# Editing a minibinder against a Y-family little finger domain protein

The target is DNA polymerase Y-family little finger domain-containing protein.

Target sequence: MSDTSLLIELNQMIDYYISRNGYRPTRILLGYKSYTALMQDQHFAQDVINSALDPNKRKYKKLKIKVTKDDHQLELE

Starting binder: SAAEQRELRRLKRKYLKIDSRLEAMLHGMLKNLPLSREKRQDARDLIAFVQELKGMIRRAKTAKQVRVQAVAVDDVAEVFLKKILSD

Co-folded model of the target and the binder:
């Protein structure tokens, strides 16, 4: 799966989550391979890198990111 | 530009060396530490991943791409090493 395709899916999931629940998710769970693929996307990487210097505080669209050992996890909490 | 290509080559050398040191450390951990089966698998998984990311750095066309990949390696390594080094 290309990095652009994965980012489109993530953005659709965020939009759907907000639509259904009426509030934003608290964080994005990303398997380490999914995270690395998303970081190849210029827009995602720029947002994440600019969000914080501390790896434990990185965010995408102001949503907290948790990178996990699962290969391809892509979930919203 | 020639300056951009010199910077790109400099960054590739820097980060490939850092990744190779991480790889060597992980191999040393597998050889020298009494790791559980799960922690040994985590170390092997991280080694394979670092090797893949070194390939991505070698193929990178811009300094920005190299720096982004370096951030990704650091972030993933932190996740794995916390688990490997925990009690």
């Amino acid at each position: 799966m290309s990095d652009t395709s994965l980012l489109i899916e993530l953005n659709q999931m965020i939009d759907y989550y907000i639509s259904r629940n009426g509030y934003r998710p608290t964080r994005i769970l990303l398997g380490y391979k999914s995270y690395t693929a998303l970081m190849q996307d210029q827009h995602f990487a720029q947002d994440v890198i600019n969000s914080a210097l501390d790896p434990n505080k990185r965010k995408y669209k102001k949503l907290k990111i948790k990178v996990t050992k699962d290969d391809h996890q892509l979930e919203l909490e | 530009s020639a300056a951009e290509q010199r910077e790109l080559r400099r960054l590739k050398r820097k980060y490939l060396k850092i990744d190779s040191r991480l790889e060597a450390m992980l191999h040393g951990m597998l050889k020298n530490l009494p790791l559980s089966r799960e922690k040994r698998q985590d170390a092997r998984d991280l080694i394979a991943f670092v090797q893949e990311l070194k390939g991505m750095i070698r193929r990178a066309k811009t300094a920005k791409q190299v720096r982004v990949q370096a951030v990704a390696v650091d972030d993933v390594a932190e996740v794995f090493l916390k688990k490997i080094l925990s009690d």

Nobody has measured binding here, and every structure and outcome below is a computed prediction.

## K64F

Against the starting binder, K64F is predicted to make a far better binder. On helix 3, K64 hydrogen-bonds to target Q46, whereas F64 lies against target A45, Q46 and I49. The ring probably gains by covering this partly hydrophobic helical surface. This mutant becomes the template, the running best on which edits are made.

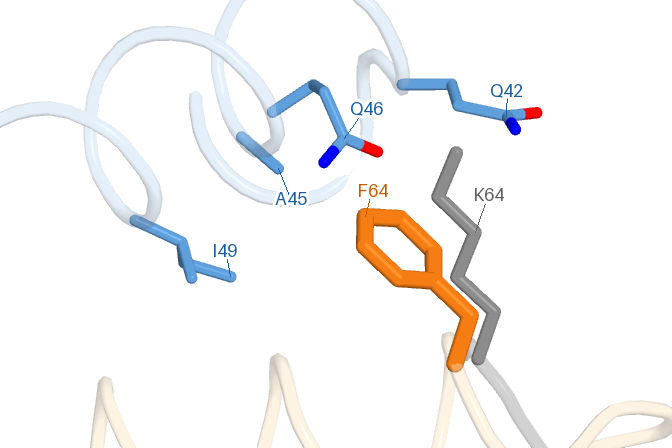
Binder edit K64F, with the old side chain in gray, the new one in orange and target Q42, A45, Q46 and I49 in blue. Each close-up shows one of several predicted models, with close polar atoms joined by dashes; a bond that most other predictions lack is treated as absent in the text.

## D42I+E78N+F80L+K83Q

Should the binder carry D42I+E78N+F80L+K83Q, its affinity is expected to fall. It loses D42's salt bridge to target K69 and E78's hydrogen bond to target N56, while L80 and Q83 keep their predecessors' partners. The polar losses are plausible causes, though neither is isolated. The template stays.

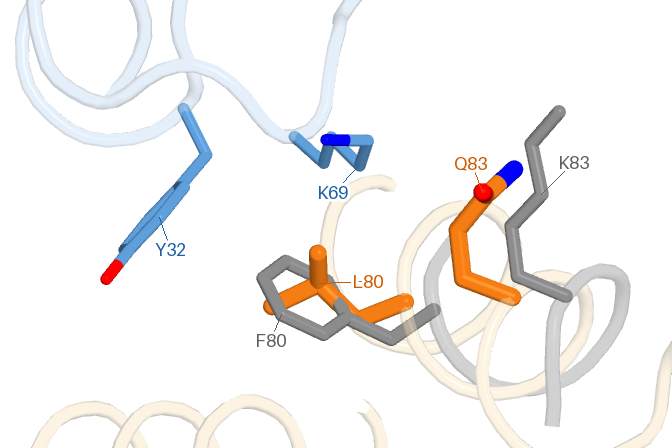
Binder edits F80L and K83Q beside target Y32 and K69.

## F64Y+Q69M+D75G+E78Y

The calculations indicate that F64Y+Q69M+D75G+E78Y strongly disfavors complex formation. Binder Y64 only grazes the target helix, M69 loses a hydrogen bond to target Q40, and G75 gives up a hydrogen bond to target Y35 and a salt bridge to target R58. New contacts from binder D74 and Y78 apparently cannot compensate, and the edits are dropped.

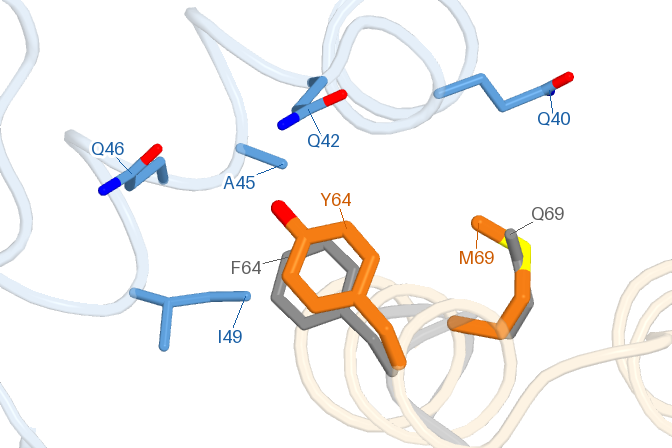
Binder edits F64Y and Q69M with target Q40, Q42, A45, Q46 and I49.

## D75F

Once D75F is in the sequence, predicted affinity is much lower. The mutant cannot be placed reliably on the target, so its contacts are unknown. Phenylalanine can form neither of the aspartate's polar bonds to target Y35 and R58, which may be the reason. The template keeps D75.

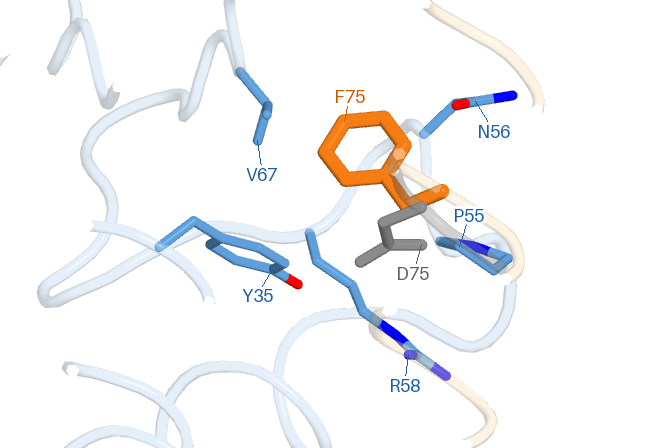
Binder edit D75F near target Y35, P55 and R58.

## V79W

Compared with the template, V79W is predicted to leave a far poorer binder. Binder V79 rests on the target strand at V67 and T68, and with tryptophan no dependable bound arrangement emerges. The indole may be too large for this spot. V79 stays.

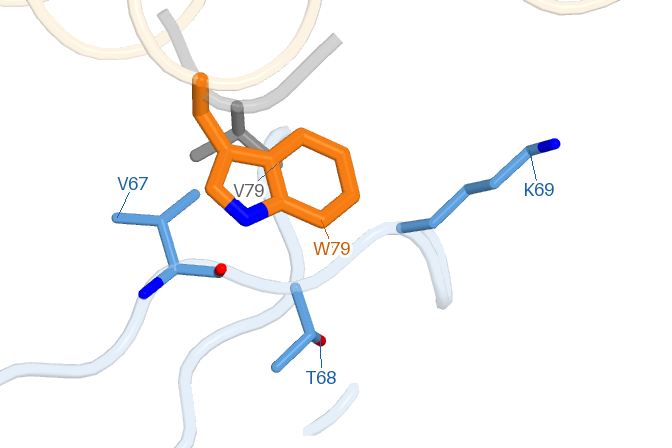
Binder edit V79W beside target V67, T68 and K69.

## V68I+D75I+V76L+E78D

With V68I+D75I+V76L+E78D, the binder's modelled affinity falls sharply. All four sit on helix 3, and the complex is too uncertain to read contacts from. Losing binder D75's carboxylate is a reasonable suspect, but the other edits may contribute. None is kept.

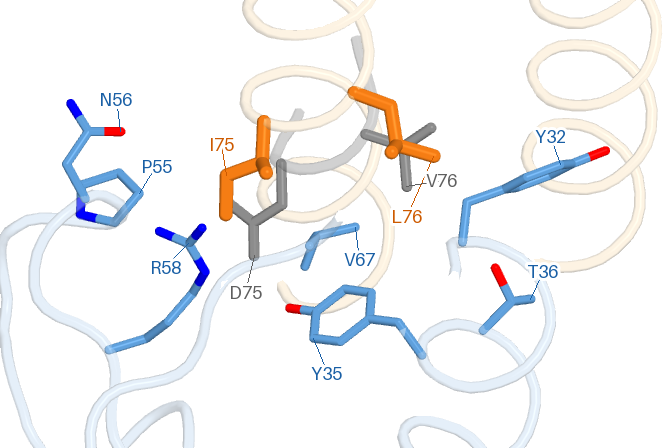
Binder edits D75I and V76L near target Y32, Y35 and R58.

## A72T

By calculation, A72T strongly favors complex formation. On helix 3, binder A72 hardly reaches target Y35, while T72 sits against both Y35 and T36. The slightly larger, branched side chain seems to fill a gap against the target helix. This mutant becomes the template.

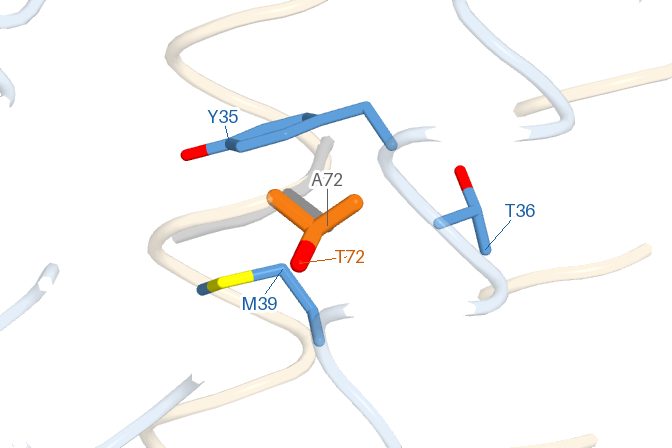
Binder edit A72T with target Y35, T36 and M39.

## F49L+V76Y+V79Q+F80W

With F49L+V76Y+V79Q+F80W in place, expected affinity is far lower. Template residues F49, V76 and F80 all meet target Y32, and V79 meets the nearby strand. Reshaping this hydrophobic cluster may spoil its fit, although there is no trustworthy bound structure to check. The template stands.

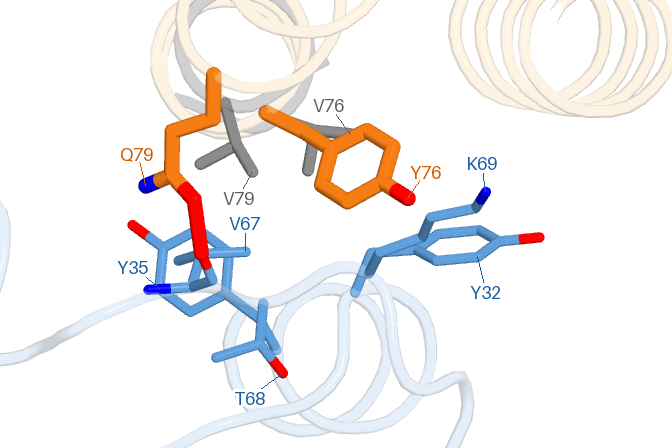
Binder edits V76Y and V79Q near target Y32, Y35, V67 and T68.

## V68A

Against the template, V68A is predicted to leave binding about the same. Binder V68 nestles among target M39, A45 and I49, which alanine only brushes. Added packing from binder M56 and F64, on target Q40 and Q42 respectively, may offset the loss. The edit is not adopted here.

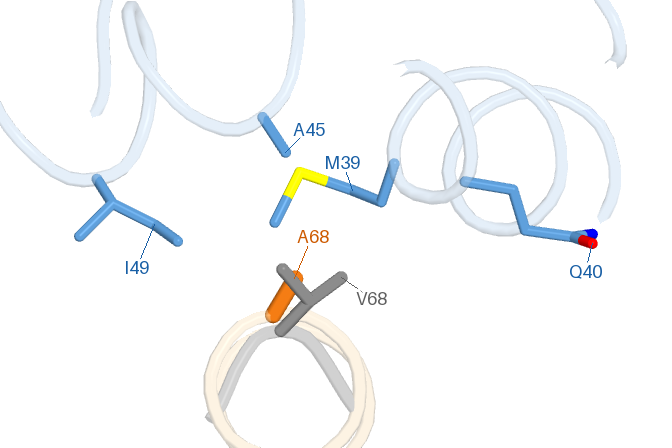
Binder edit V68A with target M39, Q40, A45 and I49.

## D75Y

Should the binder carry D75Y, its predicted affinity falls. The tyrosine lies against target Y35 and V67 and hydrogen-bonds to the backbone of target I65. That appears a poor trade for the aspartate's bonds to target Y35 and R58, and D75 remains.

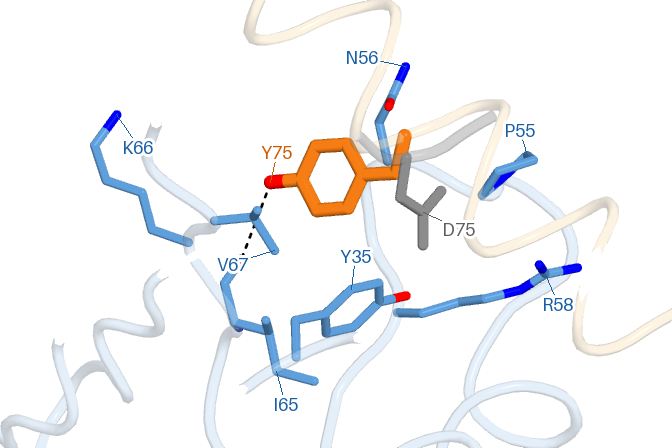
Binder edit D75Y near target Y35, R58, I65 and V67.

## V68W

In the calculations, V68W heavily disfavors complex formation. Binder W68 reaches target Q42 but leaves M39, and binder F64 loses contact with target A45. Since alanine is tolerated here, crowding is the likely problem. The template is unchanged.

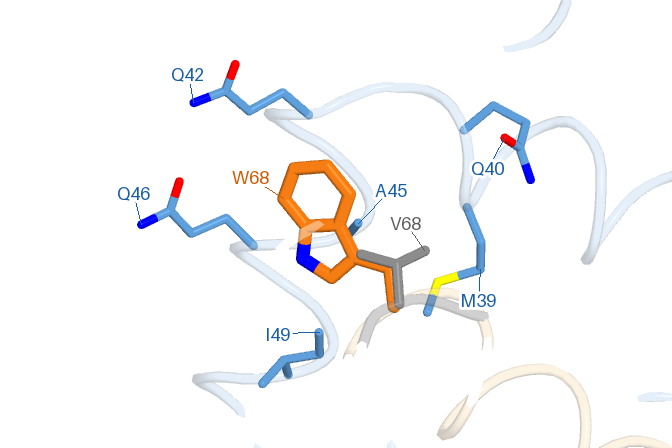
Binder edit V68W among target M39, Q42, A45 and I49.

## D42L+F49H+L53K+V79T

Once D42L+F49H+L53K+V79T is in the sequence, computed affinity is lower. Helix 2 loses the salt bridges from E38 and D42 to target K69, and H49 only skims target Y32 and T36. Binder T79 adds a hydrogen bond to target V67's backbone, apparently too little to compensate. The set is discarded.

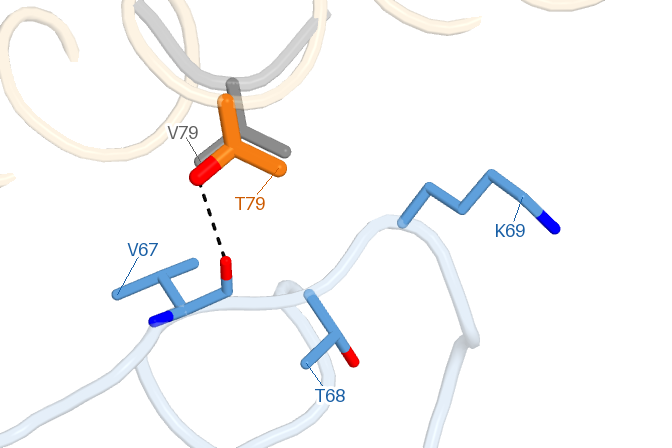
Binder edit V79T beside target V67, T68 and K69.

## M56Y

Relative to the template, M56Y is predicted to give an essentially unchanged binder. On helix 2, binder M56 lightly touches target T36 and Q40, while tyrosine settles against Q40. The contacts do not explain why closer packing earns nothing. M56 stays.

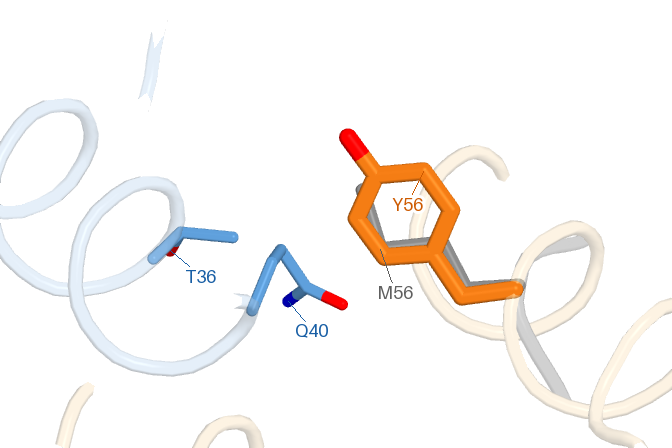
Binder edit M56Y with target T36 and Q40.

## L53M

If the binder carries L53M, its affinity is expected to hold steady. The longer methionine on helix 2 firms up a glancing contact with target T36, which suggests that extra packing here is worth little. The template retains L53.

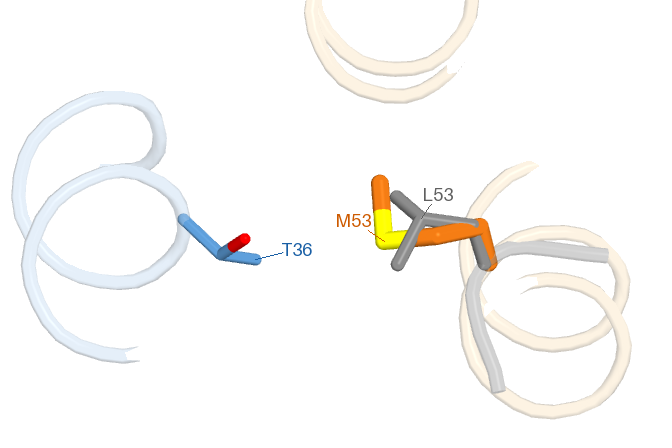
Binder edit L53M beside target T36.

## Q69L

The calculations rate Q69L roughly neutral toward complex formation. Leucine loses the hydrogen bond to target Q40, while binder M56 gains packing on that residue. The bond seems dispensable or easily replaced. The template keeps Q69.

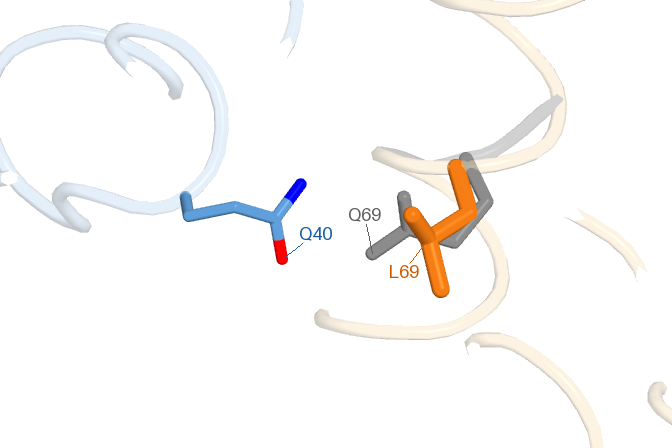
Binder edit Q69L beside target Q40.

## D75F on the T72 template

With D75F in the current template, predicted affinity is again much lower. This time the ring can be placed, against target Y35 and V67, but the polar bonds to target Y35 and R58 are gone. Hydrophobic contact seems no substitute for them, and D75 stays.

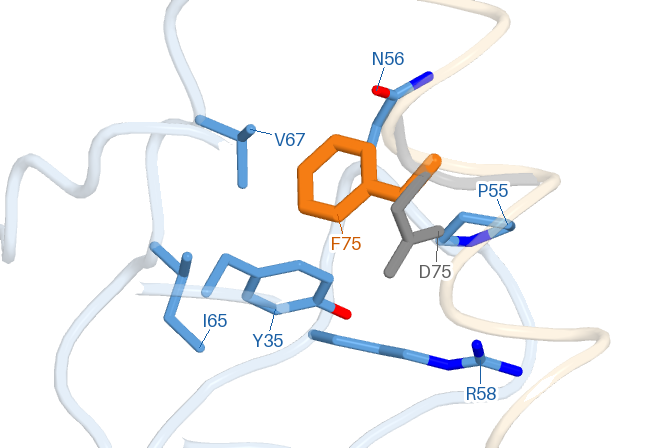
Binder edit D75F near target Y35, R58, I65 and V67.

## V68A+D74A+E78N+K83A

Against the template, V68A+D74A+E78N+K83A is predicted to make a better binder. Binder N78 keeps the hydrogen bond to target N56 and adds packing on P55 in the same loop, while binder K82 now also bonds to N56. Binder A83 still meets target K69, and position 74 has no stable contact before or after.

The closer fit to the loop may help, but no single edit earns the credit: V68A alone is neutral, and E78N also appears in an earlier, poorer mutant. All four edits enter the template.

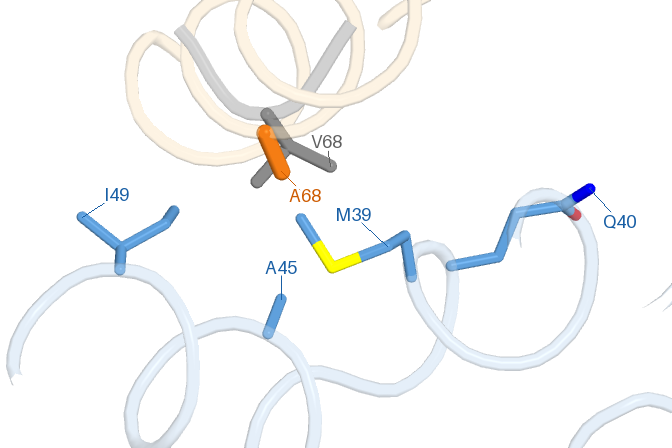
Binder edit V68A with target M39, Q40, A45 and I49.

## K82A

Should the binder carry K82A, its modelled affinity holds about steady. Alanine gives up the hydrogen bond to target N56 and makes no lasting contact, so that bond probably does not explain the preceding gain. The template keeps K82.

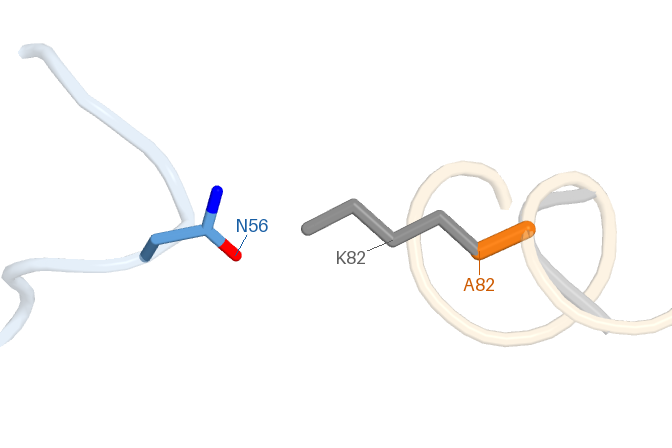
Binder edit K82A near target N56.

## D42Q+M56Q+V76L+K82S

The calculations indicate that D42Q+M56Q+V76L+K82S strongly disfavors complex formation. Binder Q42 loses the salt bridge to target K69, S82 no longer reaches target N56, and Q56 hydrogen-bonds to target Q40. Binder L76 still meets target Y32, but nearby T72 and D75 lose packing on target Y35 and R58, respectively. Lost charge and added bulk could both matter. The template stands.

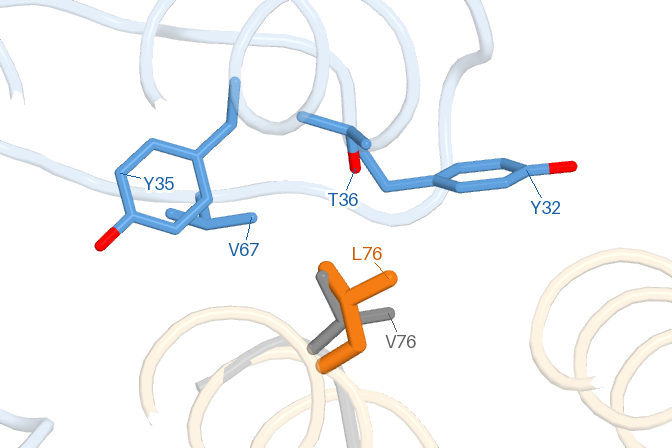
Binder edit V76L with target Y32, Y35, T36 and V67.

## The resulting design

The best design overall carries K64F+V68A+A72T+D74A+E78N+K83A and is predicted to bind far better than the starting binder.

Final sequence: SAAEQRELRRLKRKYLKIDSRLEAMLHGMLKNLPLSREKRQDARDLIAFVQELKGMIRRAKTAFQVRAQAVTVADVANVFLKAILSD

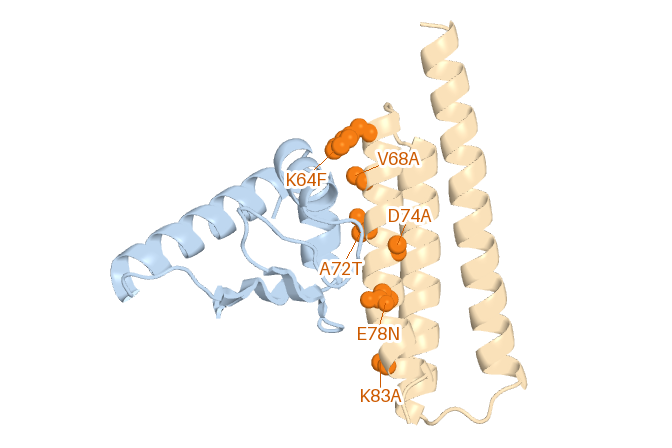
The whole final complex, with the target in pale blue, the binder in pale orange and side chains that differ from the start as orange spheres.

## What this target wants from a binder

The predictions favor an interface carried mainly by binder helix 3. The clearest preferences are phenylalanine at 64 against target A45, Q46 and I49, threonine at 72 against target Y35 and T36, and aspartate at 75 bonding to target Y35 and R58. Compact side chains suit binder positions 68 (alanine or valine) and 79 (valine).

Combined edits suggest, less firmly, keeping binder D42 opposite target K69, the hydrophobic F49, V76 and F80 around target Y32, and a hydrogen-bonding residue at 78 near target N56. Binder positions 53, 56, 69 and 82 tolerate the single edits tried. The predictions argue most clearly against tryptophan at 68 or 79 and against trading D75's charge for an aromatic ring.